# A nanobody against a cro/C1-type helix-turn-helix protein

The target is an HTH cro/C1-type domain-containing protein from a Phycisphaerales bacterium, and the sequence used may be just one domain of it. The site combines helical surfaces and adjoining loops, with leucines set among charged side chains.

Target sequence: MTVSEQLRKAIEDCGLSRFELAKRSGVAESVLSRFVVSGRELRSGNLDQLCKTLGLRLAPAKPAKRGKGQ

Starting nanobody (VHH): QVKLQQSGGGLVQPGGSLRLSCAASESISNMIVYGWYRQAPGNQRELVATILGDGSTYYADSVKGRFTISRDNAKNTVYLQMNNLEPGDTAVYYCNLIRLSGSNEYGSYWGQGTQVTVSS

Predicted structure:
Amino acid sequence: MTVSEQLRKAIEDCGLSRFELAKRSGVAESVLSRFVVSGRELRSGNLDQLCKTLGLRLAPAKPAKRGKGQ
Amino acid sequence: QVKLQQSGGGLVQPGGSLRLSCAASESISNMIVYGWYRQAPGNQRELVATILGDGSTYYADSVKGRFTISRDNAKNTVYLQMNNLEPGDTAVYYCNLIRLSGSNEYGSYWGQGTQVTVSS
């Protein structure tokens, strides 16, 4: 899954309404809805605010886990 | 893949208190959502309380002021303290934890459910 796809699932699954999440993140409810429902992109400022609310940080990629066969 | 083990439910009189626990098999420090839901018979599951990744909390209006969500990262456990319980709080309670991973490992994990019954 891409970062965007994971983020869309998190927004859908977090239990908060889009109204509540918008209020906490400062990202307009319509922007969240278009991102989730219509697959529109987020501008970087909106992405920053949403990631702050969810506690997400960029990190360097790690080697793939070797436990897939386990 | 994360296993959640719930405990702490039971039968209690109105006005009583219970603390629900949700112990994870892995570290919970990287979760973005820590939530408690409940479902009474014949009703849809409803969000009761959540902690978001930034540490902020949300409570449903029906439990605000009576319930407190918390977490203990050292014990990998999420709690729901329920005070001044009412018969309307009778439901099965579920914990839910959500993790994002940069290796395409989105995870939404649910506990097995804990019955809470409030009756005189």
């Amino acid at each position: 899954m891409t970062v965007s796809e994971q983020l869309r699932k998190a927004i859908e699954d977090c239990g908060l309404s889009r109204f509540e999440l918008a209020k906490r993140s400062g990202v307009a409810e319509s922007v969240l809805s278009r991102f989730v429902v219509s697959g529109r992109e987020l501008r970087s400022g909106n992405l920053d605010q949403l990631c702050k609310t969810l506690g997400l940080r960029l990190a360097p990629a790690k080697p793939a886990k070797r436990g897939k066969g386990q | 893949q994360v296993k959640l083990q719930q405990s702490g439910g039971g039968l209690v009189q109105p006005g009583g208190s219970l603390r629900l626990s949700c112990a994870a098999s892995e570290s919970i420090s990287n979760m973005i959502v820590y939530g408690w839901y409940r479902q009474a018979p014949g009703n849809q599951r409803e969000l009761v309380a959540t902690i978001l990744g930034d540490g902020s909390t949300y409570y449903a209006d029906s439990v605000k002021g009576r319930f407190t969500i918390s977490r203990d990262n050292a014990k990998n456990t999420v709690y729901l303290q329920m005070n001044n319980l009412e018969p309307g709080d009778t439901a099965v309670y579920y914990c839910n934890l959500i993790r994002l991973s940069g290796s395409n490992e989105y995870g939404s994990y649910w506990g097995q459910g804990t019955q809470v019954t409030v009756s005189s």

Numbering runs sequentially along each chain and follows no antibody scheme. All structures and outcomes here come from computation, and none has been measured in the laboratory.

At the start, the binder's CDR1 rests on target C14, L54 and L56, and its framework on G15 and L16. CDR2 reaches target L16, E20, R24 and T53, while CDR3 lies along the helix running from Q6 to D13. Every swap is in the binder, and each variant is compared with the template, meaning the best design so far.

## N104→G

Binder N104, in CDR3, only grazes target M1 and Q6. The prediction for N104→G is no real difference in affinity, so the template stays. Glycine grazes the same residues, while binder Y37 and Y106 cease to rest on target G15 and D13, respectively. The asparagine side chain seems to contribute little here.

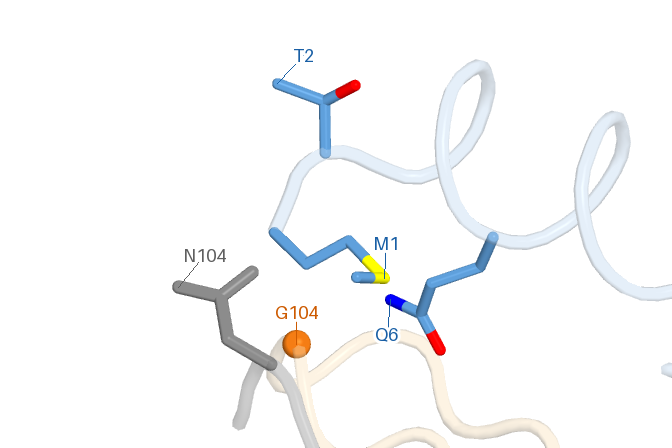
N104→G beside target M1, T2 and Q6, with the old side chain gray, the new one orange and target residues blue. In every panel, a dashed line is a polar contact in that particular model; a bond that most other predictions lack is treated as absent in the text.

## L52→T + I98→H + N104→F + E105→D

Binder L52 lies against target L16, and I98 against D13. N104 skims target M1 and Q6, and E105 skims Q6. The variant is predicted to be much the weaker binder and is dropped. It has no dependable pose. Polar replacements for the leucine and isoleucine may remove useful packing, but no one swap can be blamed.

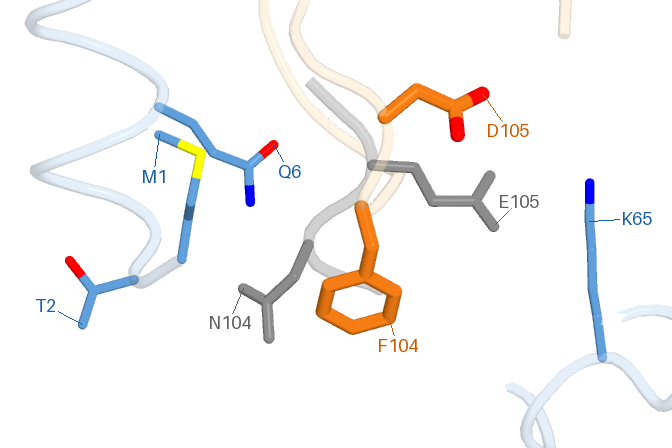
N104→F + E105→D, laid onto the earlier pose, near target M1, Q6 and K65.

## S108→D

Binder S108, in CDR3, makes no lasting contact with the target. With S108→D, binding is expected to fall sharply, and serine is retained. The complex can no longer be modelled with confidence. Target D13 is nearby, so repulsion between carboxylates is a plausible cause: even an idle position has an electrostatic neighborhood.

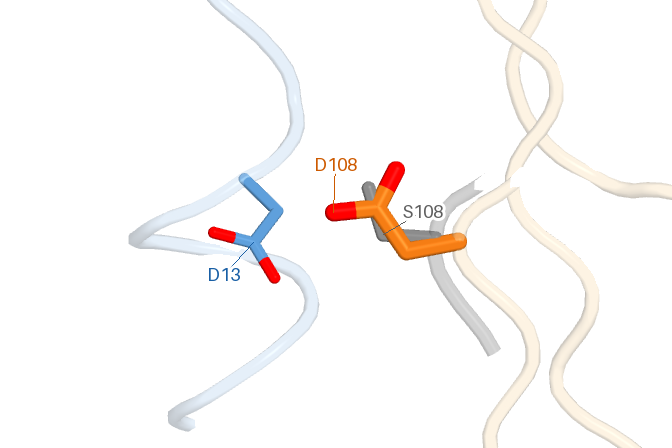
S108→D near target D13.

## G53→P + Y106→I

Binder G53, in CDR2, lightly touches target T53, L54 and G55. Y106 spreads over target M1, K9, A10 and D13 and hydrogen-bonds to D13. Set against the template, this variant is a far weaker binder in the model and is discarded. Its placement is uncertain. Proline restricts the backbone, and isoleucine has neither tyrosine's flat ring nor its hydroxyl, so either swap could be responsible.

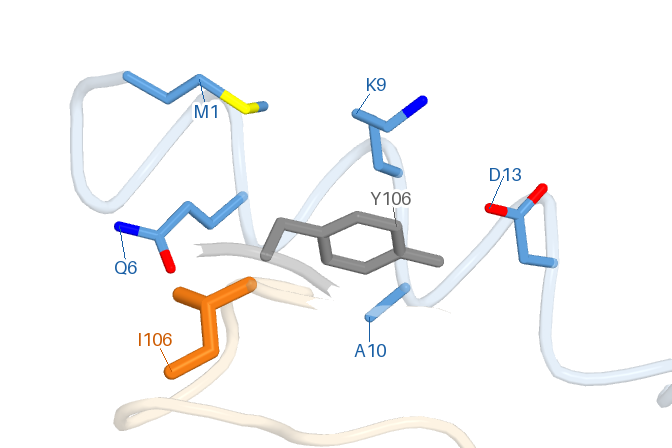
Y106→I, laid onto the earlier pose, with target M1, K9, A10 and D13.

## D54→G + G102→T

Binder D54 rests on target T53, and their backbones share a hydrogen bond. G102, in CDR3, has no regular partner. The model estimates that the pair greatly boosts binding, and this variant becomes the template.

G54 keeps the backbone bond without the side-chain packing, and T102 just brushes target K62. These contacts hardly explain so large a gain. Removing a carboxylate from beside the end of a target helix, where backbone carbonyls are exposed, may help, as may stiffening CDR3 with threonine. The contributions cannot be separated.

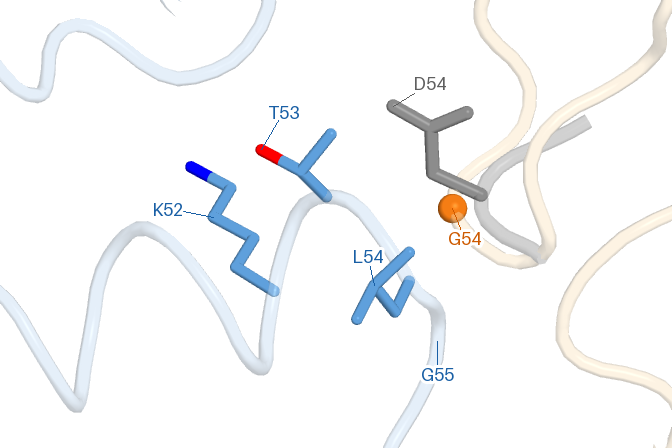
D54→G beside target K52, T53, L54 and G55.

## G54→E + S56→V + L100→F + Y106→G

Binder G54 holds the backbone bond to target T53, and S56 now leans on R24. L100 nestles against target Q6, L7 and L56, while Y106 covers K9, A10 and D13 and bonds to D13. The predicted consequence is a large loss of affinity, leaving the template unchanged. No trustworthy pose emerges. The restored negative charge at 54, the larger residue at 100 and the missing ring at 106 are all possible causes.

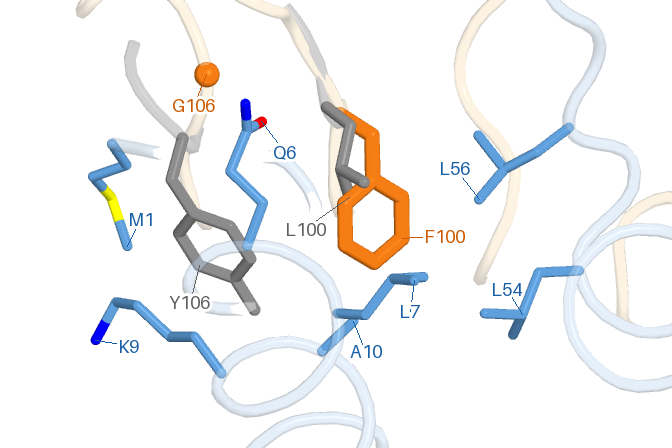
L100→F + Y106→G, laid onto the earlier pose, among target Q6, L7, K9, A10 and L56.

## N30→G + R99→K

Neither binder N30, in CDR1, nor R99, in CDR3, consistently touches the target. The pair probably makes no real difference to predicted affinity and is not adopted. The new residues also stay clear of the target, and lysine preserves the positive charge, which may explain the tolerance.

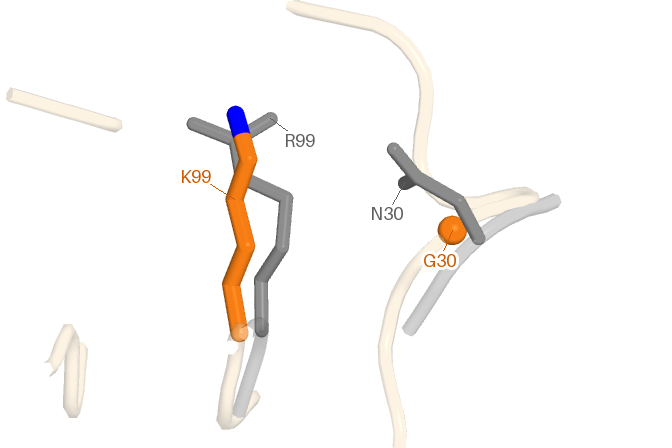
N30→G + R99→K, with no target residue close enough to be drawn.

## G53→L + Y106→H

Binder G53 sits at the edge of contact with target T53 to G55. Y106 lies over target K9, A10 and D13, with its hydrogen bond to D13. This variant is computed to bind much more weakly than the template and is set aside. The model cannot settle on a pose. Leucine may crowd the target's backbone, and histidine may cover the helix less well, but the pair cannot show which matters.

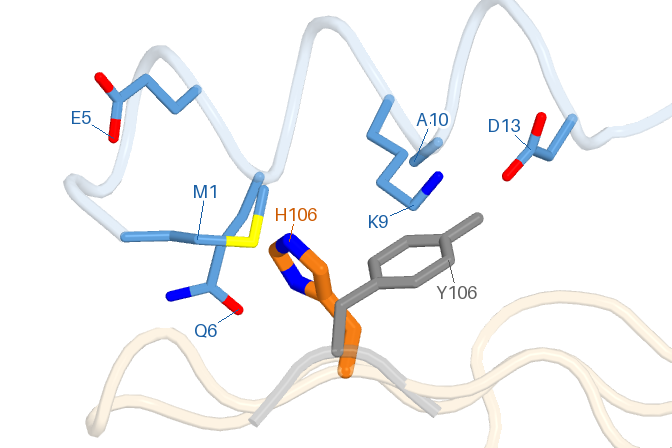
Y106→H, laid onto the earlier pose, against target Q6, K9, A10 and D13.

## G54→K + Y106→H

Here the same swap at binder Y106, the partner of target K9, A10 and D13, accompanies one at G54, the backbone partner of target T53. Predicted binding drops steeply, and the template stands. Again there is no reliable pose. The recurring histidine draws suspicion, although a long lysine near target K52 could also be unfavorable.

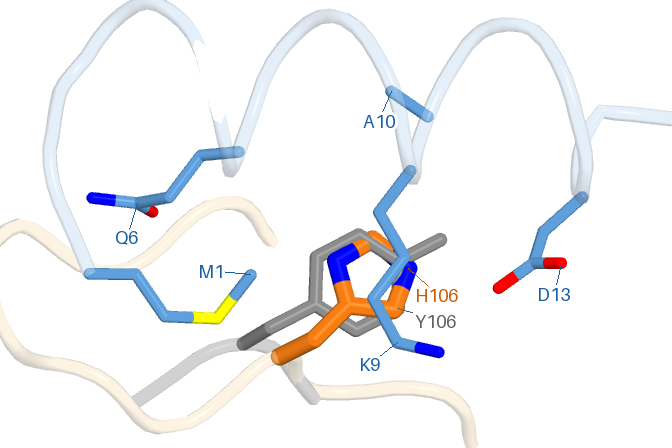
Y106→H, laid onto the earlier pose, near target M1, K9, A10 and D13.

## S29→E + N30→G + L100→I + S108→N

Binder S29, N30 and S108 have no steady target partners, whereas L100 sits against target Q6, L7 and L56. The variant is a stronger predicted binder and takes over as the template.

E29 and G30 remain out of contact, and I100 keeps the leucine's neighbors. N108 forms a hydrogen bond to target D13, and binder Y106 gains one to the backbone of target K9. Asparagine resembles aspartate in shape but is neutral and can donate to a carboxylate, which would account for their contrasting behavior at 108. That is a reasonable explanation for the gain, though no variant isolates it.

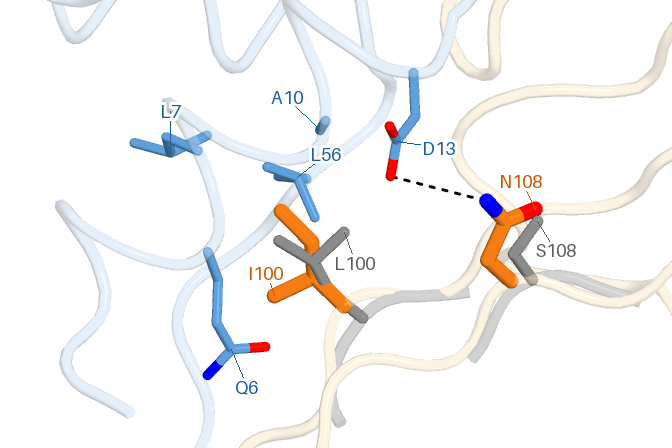
L100→I + S108→N with target Q6, L7, D13 and L56.

## M31→I

Binder M31, in CDR1, makes only glancing contact with target L54. The model estimates that M31→I leaves binding about the same, so methionine stays. I31 has no persistent contact, and binder N108 additionally rests against target D13. Position 31 appears too peripheral for this hydrophobic exchange to matter.

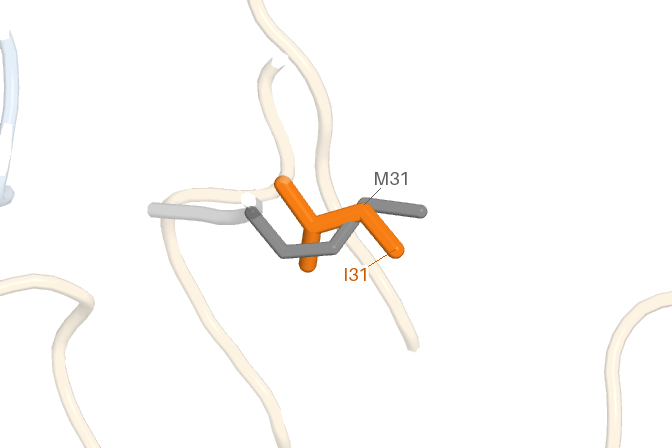
M31→I, with no target residue near enough to be shown.

## N104→G

In the present template, binder N104 shares a backbone-to-backbone hydrogen bond with target M1. The computed consequence of the swap is a gain in affinity, and it is carried forward.

The backbone of G104 bonds to target Q6 instead, and binder T102 gains a main-chain hydrogen bond with target K62. Some packing is given up: binder I100 leaves target L7, and Y106 leaves M1 and Q6. Glycine's flexibility may let CDR3 settle into a better arrangement. The same swap was neutral in the starting design, so its value seems to depend on the intervening changes, perhaps including threonine at 102.

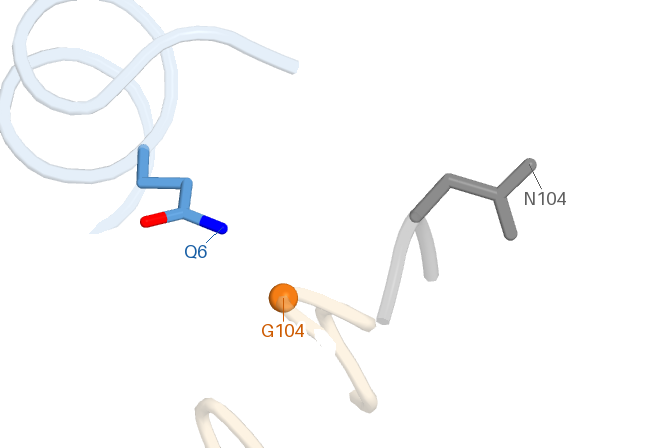
N104→G beside target Q6, with the old binder laid onto the new pose.

## Y106→H

Binder Y106 lies on target K9 and A10 and hydrogen-bonds to D13 and the K9 backbone. The prediction for Y106→H alone is a large loss in affinity, so tyrosine is kept.

H106 still touches target K9 and bonds to D13, but loses the A10 packing and the bond to the K9 backbone. Binder I100 picks up contact with target A10, while T102 loses its bond to K62. A bond to D13 is evidently not enough; tyrosine's size and reach probably position the whole loop. This swap could by itself account for the earlier losses in variants that contained it.

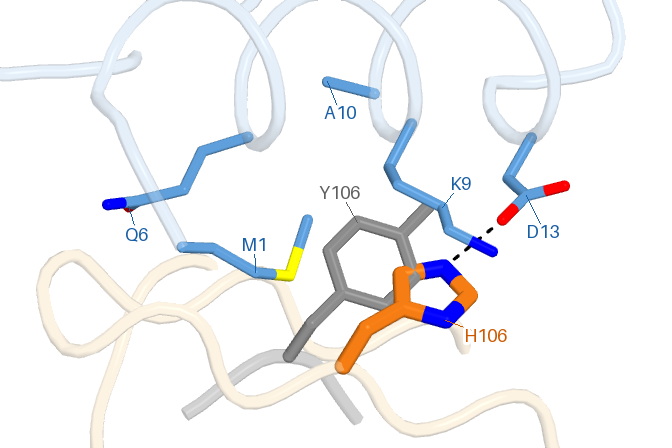
Y106→H against target Q6, K9, A10 and D13.

## G54→A

Binder G54 engages target T53 through its backbone. The alanine variant is predicted to be neither stronger nor weaker, and glycine remains. A54 preserves the bond and adds packing on target T53, while binder L52 comes to rest on target R24 and T53. A methyl group apparently fits here, but extra contacts need not mean extra affinity.

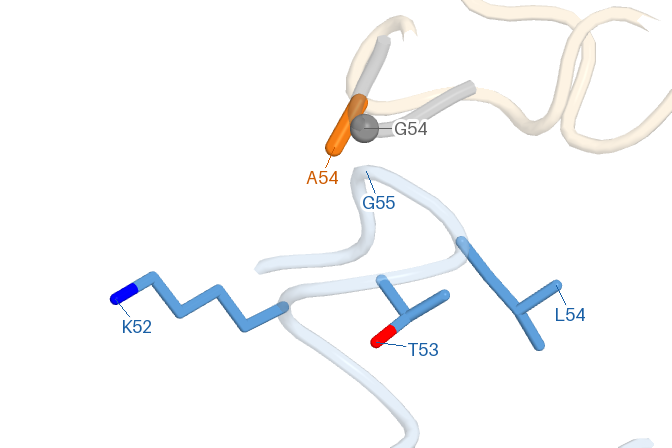
G54→A next to target K52, T53, L54 and G55.

## G53→Y + I100→Y

Binder G53 skirts target T53, L54 and G55, and I100 fits against Q6 and L56. With tyrosine at both positions, binding is expected to go down heavily, and the variant is not kept. It cannot be placed with confidence. Either ring may be too large for the space available.

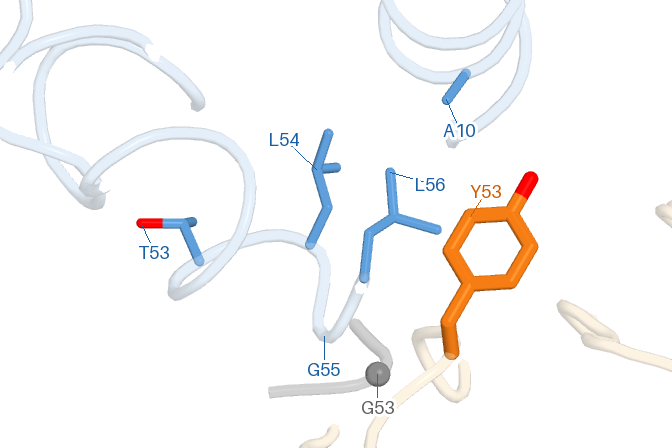
G53→Y near target T53, L54, G55 and L56.

## G53→L

This variant changes only binder G53, with its faint contact along target T53 to G55. Relative to the template, it is a far weaker binder by prediction, so glycine is retained. No convincing pose is found. Glycine may allow a close approach to the target, or a CDR2 turn that other residues adopt poorly. Either reading fits the losses in variants with proline and tyrosine here.

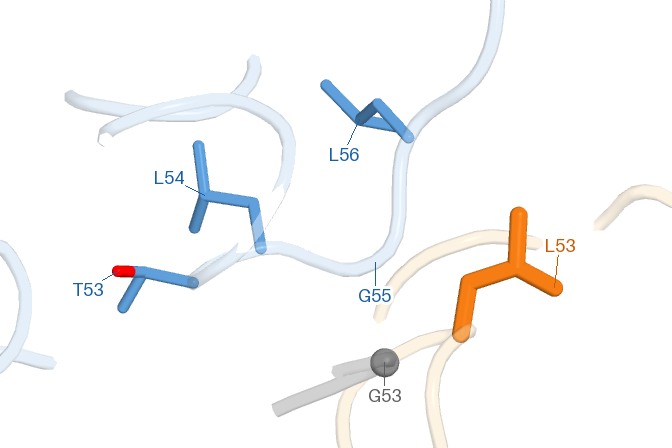
G53→L alongside target T53, L54, G55 and L56.

## G54→S + Y58→N + T102→G + Y106→R

Binder G54 and T102 make backbone bonds to target T53 and K62, respectively. Y58 covers target L16, E20 and R24, and Y106 rests on K9 and A10 while bonding to K9 and D13. The model estimates that these swaps greatly diminish binding, and the template is unchanged. The pose is unresolved. Removing both tyrosines probably strips packing from separate parts of the site, and any attraction between the arginine and target D13 does not rescue the combination.

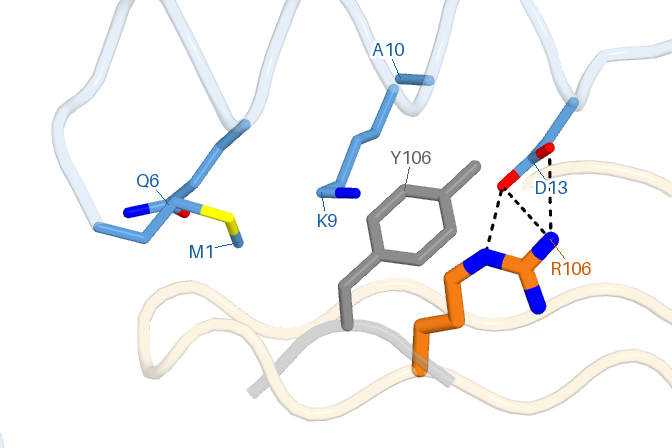
Y106→R near target Q6, K9, A10 and D13.

## I98→T + T102→S

Binder I98 presses against target D13, and T102 has its main-chain bond with K62. The predicted result is a large loss of affinity, and neither swap is kept. T98 makes no sustained contact, and S102 merely brushes target P60 and K62, without the bond. Each swap trims nonpolar bulk that may brace CDR3, but their shares in the loss are unknown.

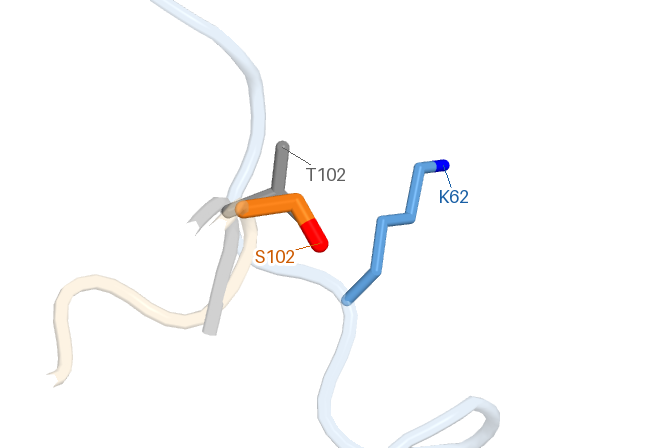
T102→S beside target K62.

## The resulting design

The best design carries S29→E + N30→G + D54→G + L100→I + G102→T + N104→G + S108→N. It is predicted to bind far better than the starting nanobody, and its interface is modelled with confidence.

Final sequence: QVKLQQSGGGLVQPGGSLRLSCAASESIEGMIVYGWYRQAPGNQRELVATILGGGSTYYADSVKGRFTISRDNAKNTVYLQMNNLEPGDTAVYYCNLIRISTSGEYGNYWGQGTQVTVSS

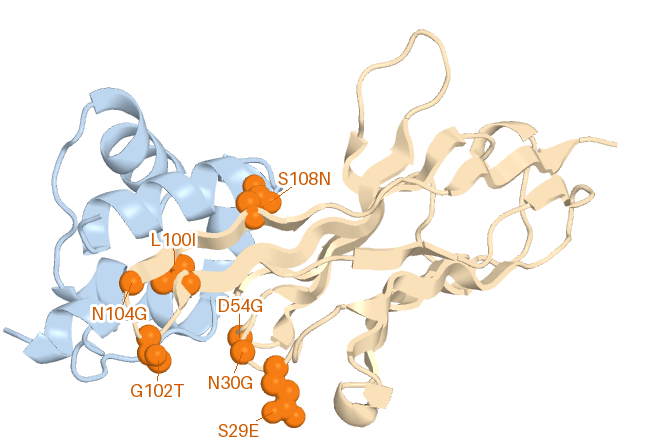
The whole final complex, with the target pale blue, the binder pale orange and side chains that differ from the start as orange spheres.

## What this target wants from a binder

Along the target's first helix, the predictions favor tyrosine at binder 106, lying over target K9 and A10 and bonding to D13 and the K9 backbone. Beside target D13, the preferred design has isoleucine at 98 and a neutral hydrogen-bond donor, asparagine, at 108. A branched aliphatic residue at 100 suits target Q6 and L56. Threonine at 102 and glycine at 104 accompany backbone bonds to target K62 and Q6.

In CDR2, the predictions favor glycine at 53 and glycine or alanine at 54, whose backbone bonds to target T53. Binder L47, T50 and Y58 cover target L16, the T57 backbone bonds to R24, and I32 and V33 meet target L54, L56 and C14. These contacts persist from the start, though none of those binder residues was varied alone.

The clearest things to avoid, according to the predictions, are aspartate at 108, histidine at 106 and leucine at 53. Aromatic residues at 100, long charged ones at 54 and polar ones at 98 also warrant caution, but they appear only in combinations.